Mutating a nanobody against a putative tick microplusin

The target is a putative microplusin from Ixodes.

Target sequence: MKALLFTMTALLLCYSSVSLDYCELEYPDLHKWAVCVGLHSSVNLRTRILEVGKTLSCRNFLCTFGKFCLEGSPDMVLPVHFTAERIAELVTLWKECNLGN

Starting nanobody (both chains numbered sequentially): QVQLQESGGGLVQAGGSLRLSCAASGRTSSIRSMGWFRKAPGKEREFVAAIFGSDGIIYYADSVKGRFAFSRDNAKNTVYLQMNSLKPEDTAVYYCVAVVPRRGSKSSRAYEDYWGQGTQVTVSS

A model of the two together, with the target as the first chain:
């Protein structure tokens, strides 16, 4: 059951039309999301975000995601830096870190 | 708004070359960044090359570095993708994308993407 549910969840995230509109967030909510990503991301994703952040001279995820928004929309920028698997995890965290609560 | 028209796709033998063009029209002064993505049947959309307005640096996917060259003609609002040493795995629909600040957003960081209709590239073995 868990394996089937996990597979269906992963497929839904691959087909999801829910955009990662973190660039739409006002600063306090972007900060909350960046912190939530830091706390709940897998080691694989977190390590990659740290690598990219280092090239951007960023000390934290808020800086890194903020600089991504200077480059363009998440749909344009995320595939430059992340694999589809990592983007799918970011989409999951976008939903789980729900900034409306 | 922004409209994008791709051209230059076609059928070519492996080892050959093609040059893709993407002409932008409309509110072109608002374009922040431009790039190329590709989609092959049964695969997810893949980044190919892009230029970001913040630094003017051109980024390439590892799979195309050294074979593809991205360039821009600002006077014509056109970007190009010179594709050399083409391989069968380069077969895809190639899409141009332009990134523009979103009007009416509360965040000054919000952007919209405009995508072209795509141009087919087919590389025969």
């Amino acid at each position: 059951m868990k394996a089937l549910l996990f597979t269906m969840t992963a497929l839904l995230l691959c087909y999801s039309s829910v955009s990662l509109d973190y660039c739409e967030l006002e600063y306090p909510d972007l900060h909350k999301w960046a912190v939530c990503v830091g706390l709940h991301s897998s080691v694989n994703l977190r390590t990659r975000i740290l690598e990219v952040g280092k090239t951007l001279s960023c000390r934290n995820f808020l800086c890194t995601f903020g600089k991504f928004c200077l480059e363009g929309s998440p749909d344009m920028v995320l595939p430059v830096h992340f694999t589809a698997e990592r983007i799918a995890e970011l989409v999951t965290l976008w939903k789980e870190c729900n900034l409306g609560n | 708004q922004v409209q994008l028209q791709e051209s230059g796709g076609g059928l070519v033998q492996a080892g050959g070359s093609l040059r893709l063009s993407c002409a932008a029209s409309g509110r072109t002064s608002s374009i922040r960044s431009m790039g190329w993505f590709r989609k092959a049947p049964g695969k997810e959309r893949e980044f190919v090359a892009a230029i970001f307005g913040s630094d003017g640096i051109i980024y390439y996917a590892d799979s195309v570095k050294g074979r593809f060259a991205f360039s821009r003609d600002n006077a014509k609002n056109t970007v190009y993708l010179q594709m050399n040493s083409l391989k069968p795995e380069d077969t895809a629909v190639y899409y141009c994308v332009a990134v523009v600040p979103r009007r009416g957003s509360k965040s000054s960081r919000a952007y919209e993407d405009y995508w072209g209709q795509g141009t087919q590239v087919t590389v025969s073995s």

All structures here are computed, and every verdict on binding is a prediction from a modelled interface, not a measurement.

Variant 1. The nanobody receives p.Phe52Val/p.Ser105Tyr/p.Ser107Leu. In CDR2, Phe52 packs against target Glu71, Met76, Val77 and Val80; in CDR3, Ser105 and Ser107 hydrogen-bond to target Glu24 and the Cys23 backbone, respectively. The variant comes out behind the starting design in the prediction. No reliable pose emerges, perhaps because aromatic packing and two hydroxyls disappear together.

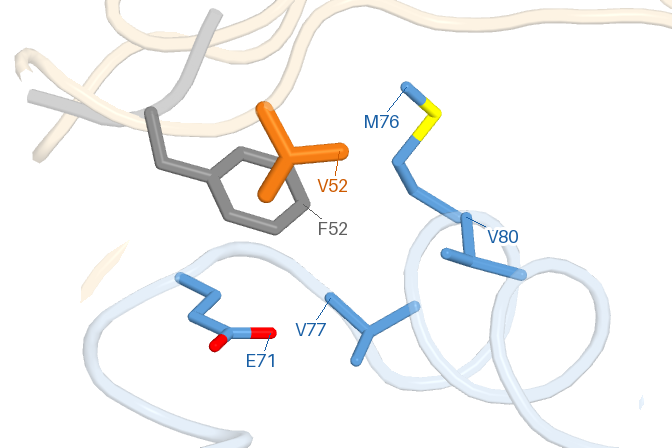
Mutation p.Phe52Val (old side chain gray, new orange) beside target Glu71, Met76, Val77 and Val80 (blue). Throughout, dashed lines are the polar contacts of just the one model drawn; some don't hold up in repeat predictions, and the text doesn't count them.

Variant 2. The mutations p.Arg102Phe/p.Ser105Thr/p.Tyr111Ile all lie in CDR3. Arg102 forms a salt bridge and Ser105 a hydrogen bond with target Glu24, while Tyr111 rests on target Gly72 and Ser73. Predicted binding is much weaker. Docking is uncertain, and losing either the charge or the ring could be responsible.

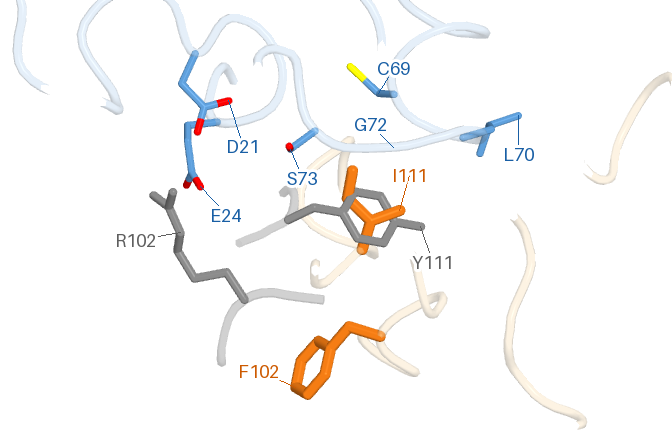
Mutations p.Tyr111Ile/p.Arg102Phe with target Glu24, Gly72 and Ser73.

Variant 3. In p.Phe52Tyr/p.Tyr59Arg/p.Asp113Phe, Phe52 changes along with Tyr59, a CDR2 contact of target Val80, and Asp113, which hydrogen-bonds from CDR3 to target Ser73 near the like-charged Asp75. The modelled interface deteriorates sharply. With no dependable pose, one can only suspect that added polarity suits the greasy surface around Val80 poorly.

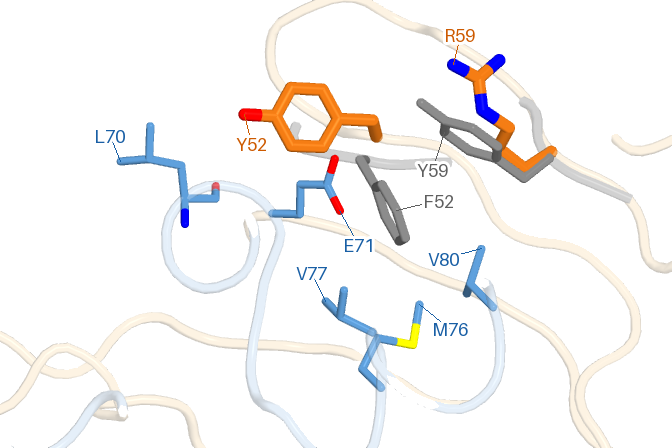
Mutations p.Phe52Tyr/p.Tyr59Arg, overlaid on the earlier pose, with target Met76, Val77 and Val80.

Variant 4. Alone, p.Phe52Val replaces the ring lying across target Glu71, Met76, Val77 and Val80. It is expected to hurt greatly. The nanobody finds no convincing placement, suggesting that in these surroundings valine is too short to fill in for phenylalanine.

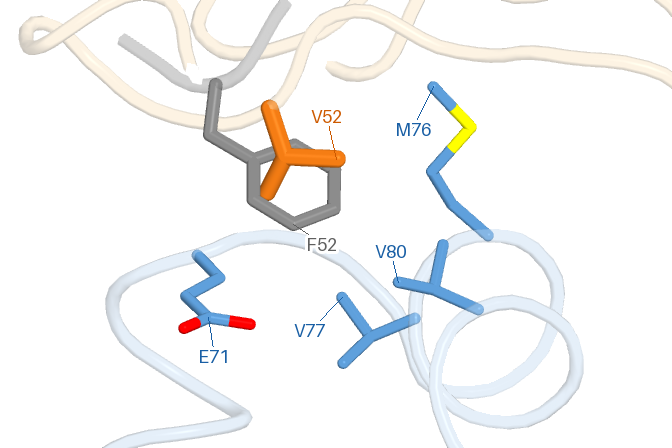
Mutation p.Phe52Val with target Glu71, Met76, Val77 and Val80.

Variant 5. The mutation p.Ser107Thr adds a methyl group where the serine hydrogen-bonds to the target's Cys23 backbone and touches Glu24. The modelled interface improves, and this variant becomes the incumbent. Thr107 keeps both contacts while the pose shifts: binder Ser108 gains backbone hydrogen bonds to target Cys23 and Leu25, although CDR1 loses those to target Leu70 and Glu71. Branched threonine may favor an extended loop that pairs backbone to backbone.

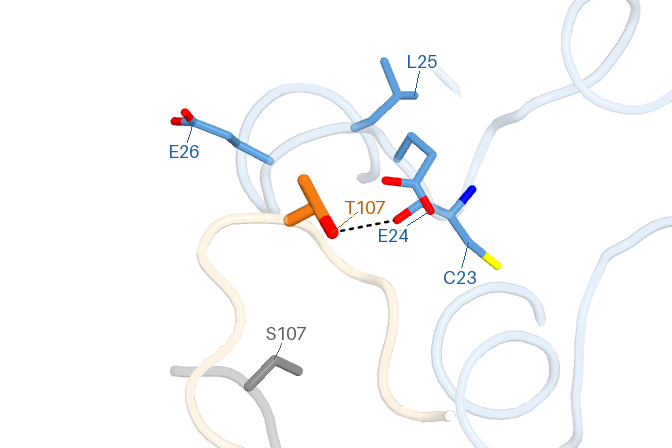
Mutation p.Ser107Thr, with the old binder overlaid on the new pose, beside target Cys23, Glu24 and Leu25.

Variant 6. CDR2 takes p.Phe52Tyr/p.Ser54Asp/p.Tyr59Leu. Phe52 now covers target Glu71, Met76 and Val80, with Ser54 against Glu71 and Tyr59 against Val80. The variant falls far behind the incumbent in the prediction. Its pose is unresolved; repulsion between the new aspartate and target Glu71 is one possible cause.

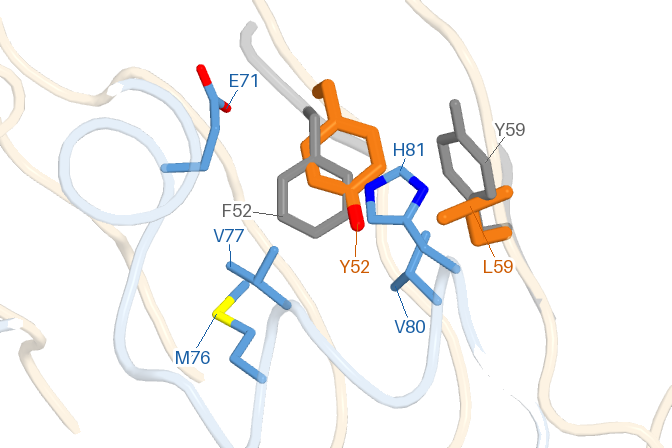
Mutations p.Phe52Tyr/p.Tyr59Leu, overlaid on the earlier pose, with target Glu71, Met76 and Val80.

Variant 7. The set p.Tyr59Met/p.Ala110Leu/p.Tyr111Lys alters the contact with target Val80 and two CDR3 residues. Ala110 pairs with the target's Cys69 backbone and touches Leu70; Tyr111 lies against target Cys23, Cys69, Gly72 and Ser73. Predicted binding is far weaker. Met59 still reaches Val80, but the pose moves, Leu110 meets target Cys23 and Glu24, and binder Thr107 and Ser108 lose their bonds to Cys23. The loop probably no longer seats properly.

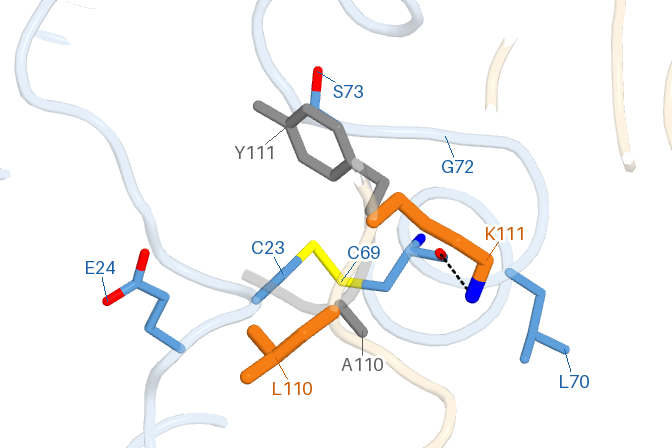
Mutations p.Tyr111Lys/p.Ala110Leu, with the old binder overlaid on the new pose, beside target Cys23, Glu24, Cys69 and Leu70.

Variant 8. In CDR1, p.Arg32Glu reverses a charge that forms a salt bridge with target Glu71. The modelled interface deteriorates badly. Glu32 makes no lasting contact, consistent with an attraction turned into repulsion.

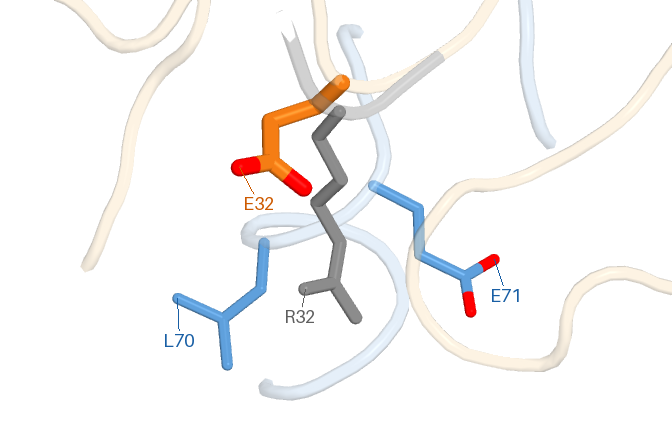
Mutation p.Arg32Glu with target Leu70 and Glu71.

Variant 9. With p.Ser54Ala, a CDR2 residue resting against target Glu71 gives up its hydroxyl. Predicted binding is essentially unchanged, and the incumbent stays. Ala54 only grazes Glu71, so the hydroxyl seems to contribute little.

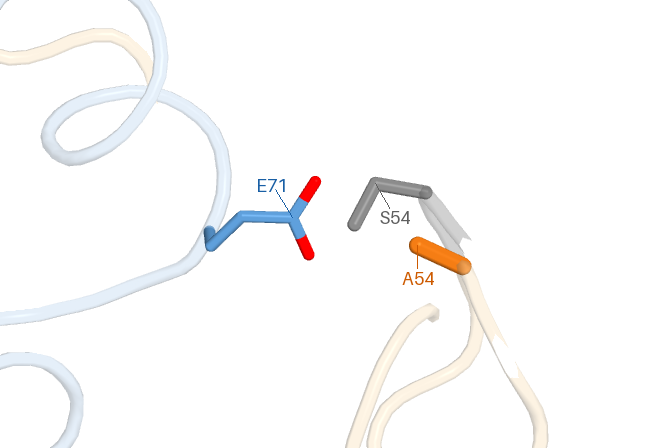
Mutation p.Ser54Ala with target Glu71.

Variant 10. Three side chains shrink in p.Phe52Val/p.Tyr59Gln/p.Val99Ala. Phe52 contacts target Glu71, Met76 and Val80, Tyr59 contacts Val80, and CDR3's Val99 contacts Met76. The variant comes out far ahead in the prediction and becomes the incumbent. Val52 retains Glu71 and Val80, Gln59 spans target Pro79 and Val80, and Ala99 makes only glancing contact. Binder Phe47 and Ala50 now meet Met76, and Ser33 regains its bond to the Glu71 backbone. Smaller residues may let the target's helix settle differently against the nanobody. No single mutation can be credited, but the failure of Val52 in variant 4 shows that context matters.

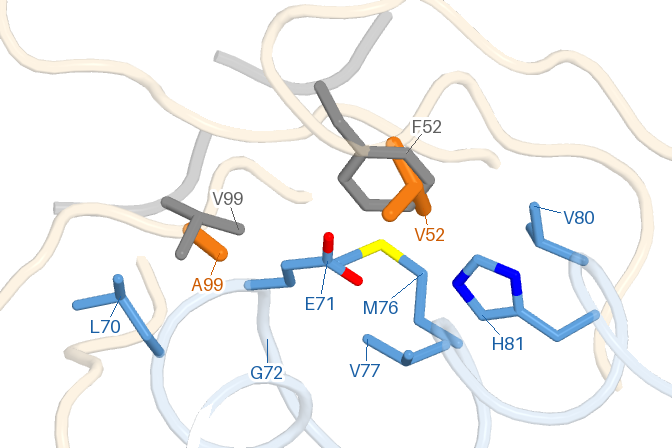
Mutations p.Phe52Val/p.Val99Ala with target Glu71, Gly72, Met76 and Val80.

Variant 11. The mutation p.Ala110Val enlarges the residue that pairs with the target's Cys69 backbone and touches Leu70. A large loss of binding is predicted. No trustworthy pose remains. Together with Leu110 in variant 7, this suggests little room beyond a methyl group.

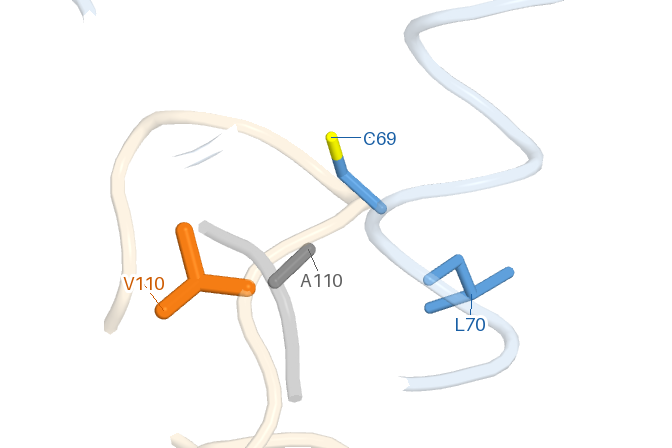
Mutation p.Ala110Val, overlaid on the earlier pose, with target Cys69 and Leu70.

Variant 12. In CDR3, p.Ser108Leu replaces a serine that pairs its backbone with target Cys23 and Leu25, touches Leu30, and also hydrogen-bonds to the Leu25 and Tyr27 backbones. It is expected to hurt severely. Leu108 packs against target Tyr27, Leu30, Gly66 and Cys69, but keeps only the hydrogen bonding to Cys23, and binder Tyr111 loses its backbone bond to Cys69. Extra hydrophobic contact apparently cannot repay the lost polar network.

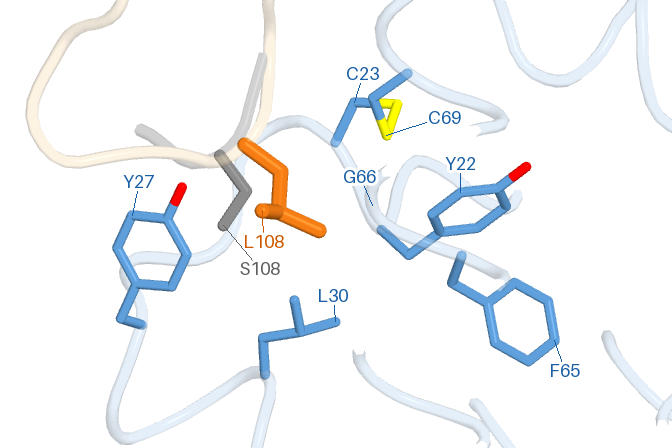
Mutation p.Ser108Leu with target Cys23, Tyr27, Leu30, Gly66 and Cys69.

Variant 13. The CDR3 set p.Ala99Ser/p.Pro101Ile/p.Thr107Lys changes an alanine skimming target Glu71, Gly72 and Met76, a proline against target Leu70, and the threonine bonded to target Cys23. The modelled interface deteriorates markedly. Ser99 bonds to the target's Ser73 backbone, but Ile101 has no stable partner and Lys107 trades its contacts for target Glu26. The losses at 101 and 107 probably outweigh the new bond.

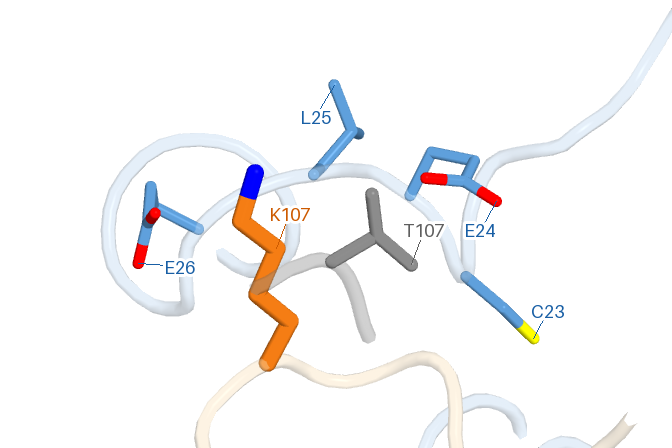
Mutation p.Thr107Lys with target Cys23, Glu24 and Glu26.

Variant 14. The mutation p.Arg109Gln neutralizes a CDR3 residue that pairs with the target's Cys23 backbone and forms a salt bridge with Glu24. Predicted binding becomes much weaker. Gln109 preserves the Cys23 contacts, which points to the missing salt bridge, though binder Phe47 also slips off target Met76.

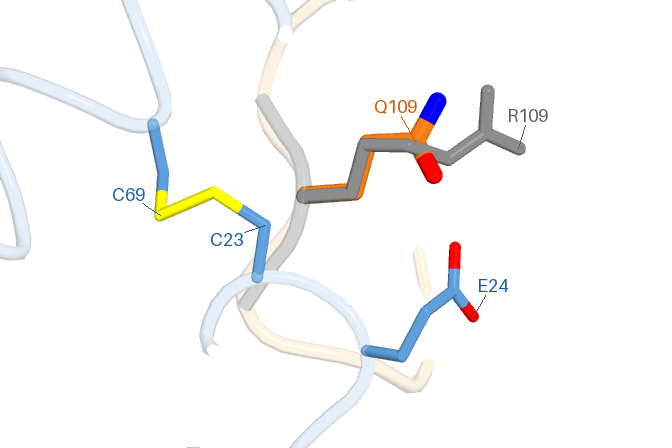
Mutation p.Arg109Gln with target Cys23 and Glu24.

Variant 15. In p.Gln59Tyr/p.Ala99Val/p.Tyr111Ser, two positions revert: Gln59, on target Pro79 and Val80, and Ala99, near target Met76. Tyr111 covers target Cys23, Cys69, Gly72 and Ser73. The variant ends up far behind in the prediction. The pose shifts, Ser111 touches only Ser73, and Val99 packs on Met76 while binder Phe47 and Ala50 lose it. Restored bulk and the missing ring may both contribute.

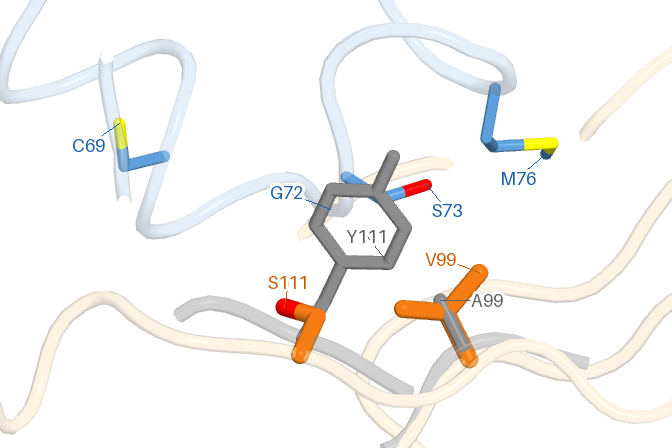
Mutations p.Tyr111Ser/p.Ala99Val, with the old binder overlaid on the new pose, beside target Cys69, Gly72, Ser73 and Met76.

Variant 16. On its own, p.Pro101Leu replaces the proline against target Leu70. The modelled interface deteriorates steeply. Leu101 scarcely reaches Leu70, and as in variant 13, the binder loses the Tyr111 bond to target Cys69 and the Phe47 contact with target Met76. Proline's rigidity may hold CDR3 in shape.

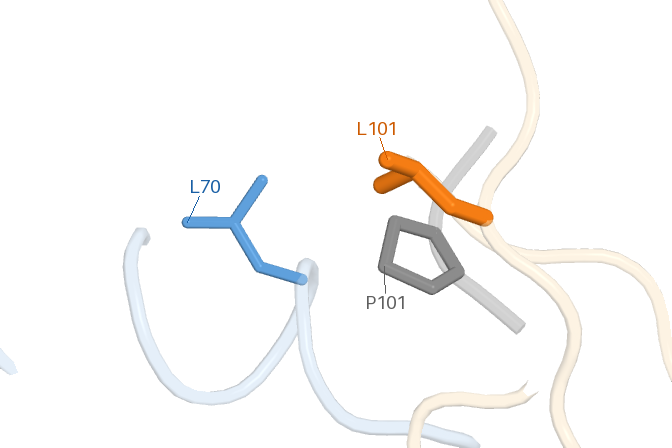
Mutation p.Pro101Leu with target Leu70.

Variant 17. The set p.Arg32Leu/p.Gly53Glu/p.Asp113Lys alters three peripheral residues: Arg32 brushes target Leu70 and Glu71, CDR2's Gly53 brushes Glu71, and Asp113 brushes target Ser73. The combination is expected to hurt substantially. No credible pose results, and such faint contacts explain little, although the surroundings of Glu71 become more negative.

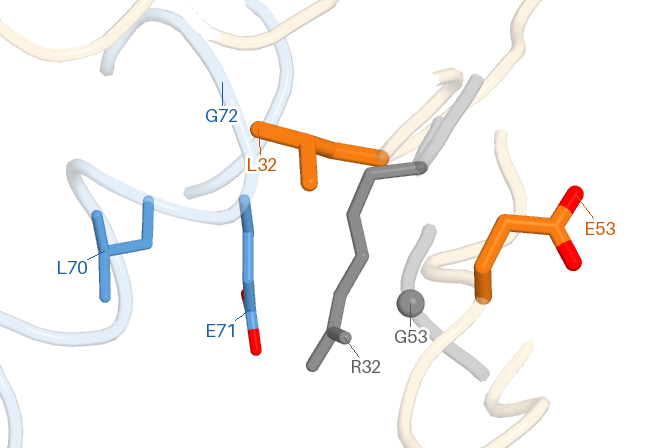
Mutations p.Arg32Leu/p.Gly53Glu with target Leu70, Glu71 and Gly72.

Variant 18. In p.Arg32Tyr/p.Ser33Gly/p.Tyr111Gln, Arg32 changes along with CDR1's Ser33, bonded to the target's Glu71 backbone, and Tyr111, spread over target Cys23, Cys69, Gly72 and Ser73. Predicted binding is far weaker. The placement is uncertain, plausibly because a hydrogen bond and a broad aromatic contact vanish together.

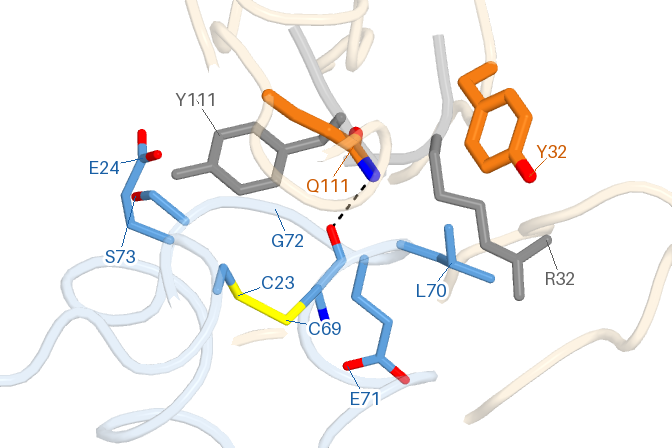
Mutations p.Tyr111Gln/p.Arg32Tyr with target Cys23, Cys69, Glu71 and Gly72.

The best design is variant 10, carrying p.Phe52Val/p.Tyr59Gln/p.Val99Ala/p.Ser107Thr. Its interface is modelled with confidence, and it comes out far ahead of the start in the prediction.

Final nanobody: QVQLQESGGGLVQAGGSLRLSCAASGRTSSIRSMGWFRKAPGKEREFVAAIVGSDGIIQYADSVKGRFAFSRDNAKNTVYLQMNSLKPEDTAVYYCVAAVPRRGSKTSRAYEDYWGQGTQVTVSS

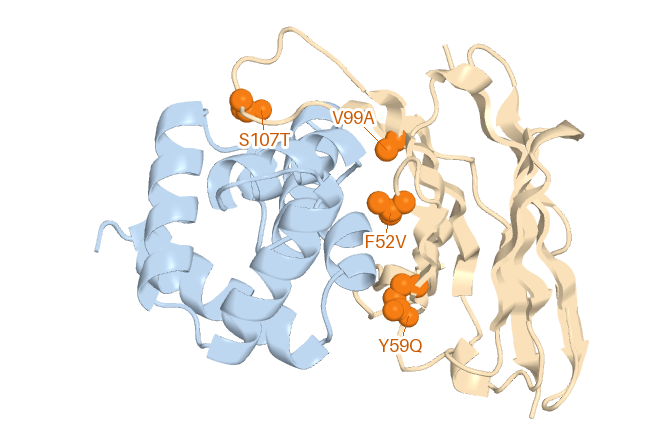
The final complex, with the target pale blue, the binder pale orange and the mutated side chains as orange spheres.

The predictions favor a CDR3 that hydrogen-bonds along the target's backbone at Cys23, Leu25, Tyr27 and Cys69. On the binder, that means threonine at 107, a small hydroxyl side chain at 108, a positive charge at 109 for target Glu24, and alanine at 110, with Pro101 against target Leu70. Tyr111 also appears valuable, though it is never mutated alone.

At target Met76, Pro79 and Val80, the predictions favor Val52, Gln59 and Ala99 as a set, with the binder's framework Phe37 and Phe47 and its Ala50 meeting the methionine. Binder Ser33 holds the target's Glu71 backbone, while position 54 tolerates alanine in the one setting tried. They disfavor acidic residues near target Glu71, bulk at binder positions 108 and 110, and giving up the proline at 101 or the charge at 109.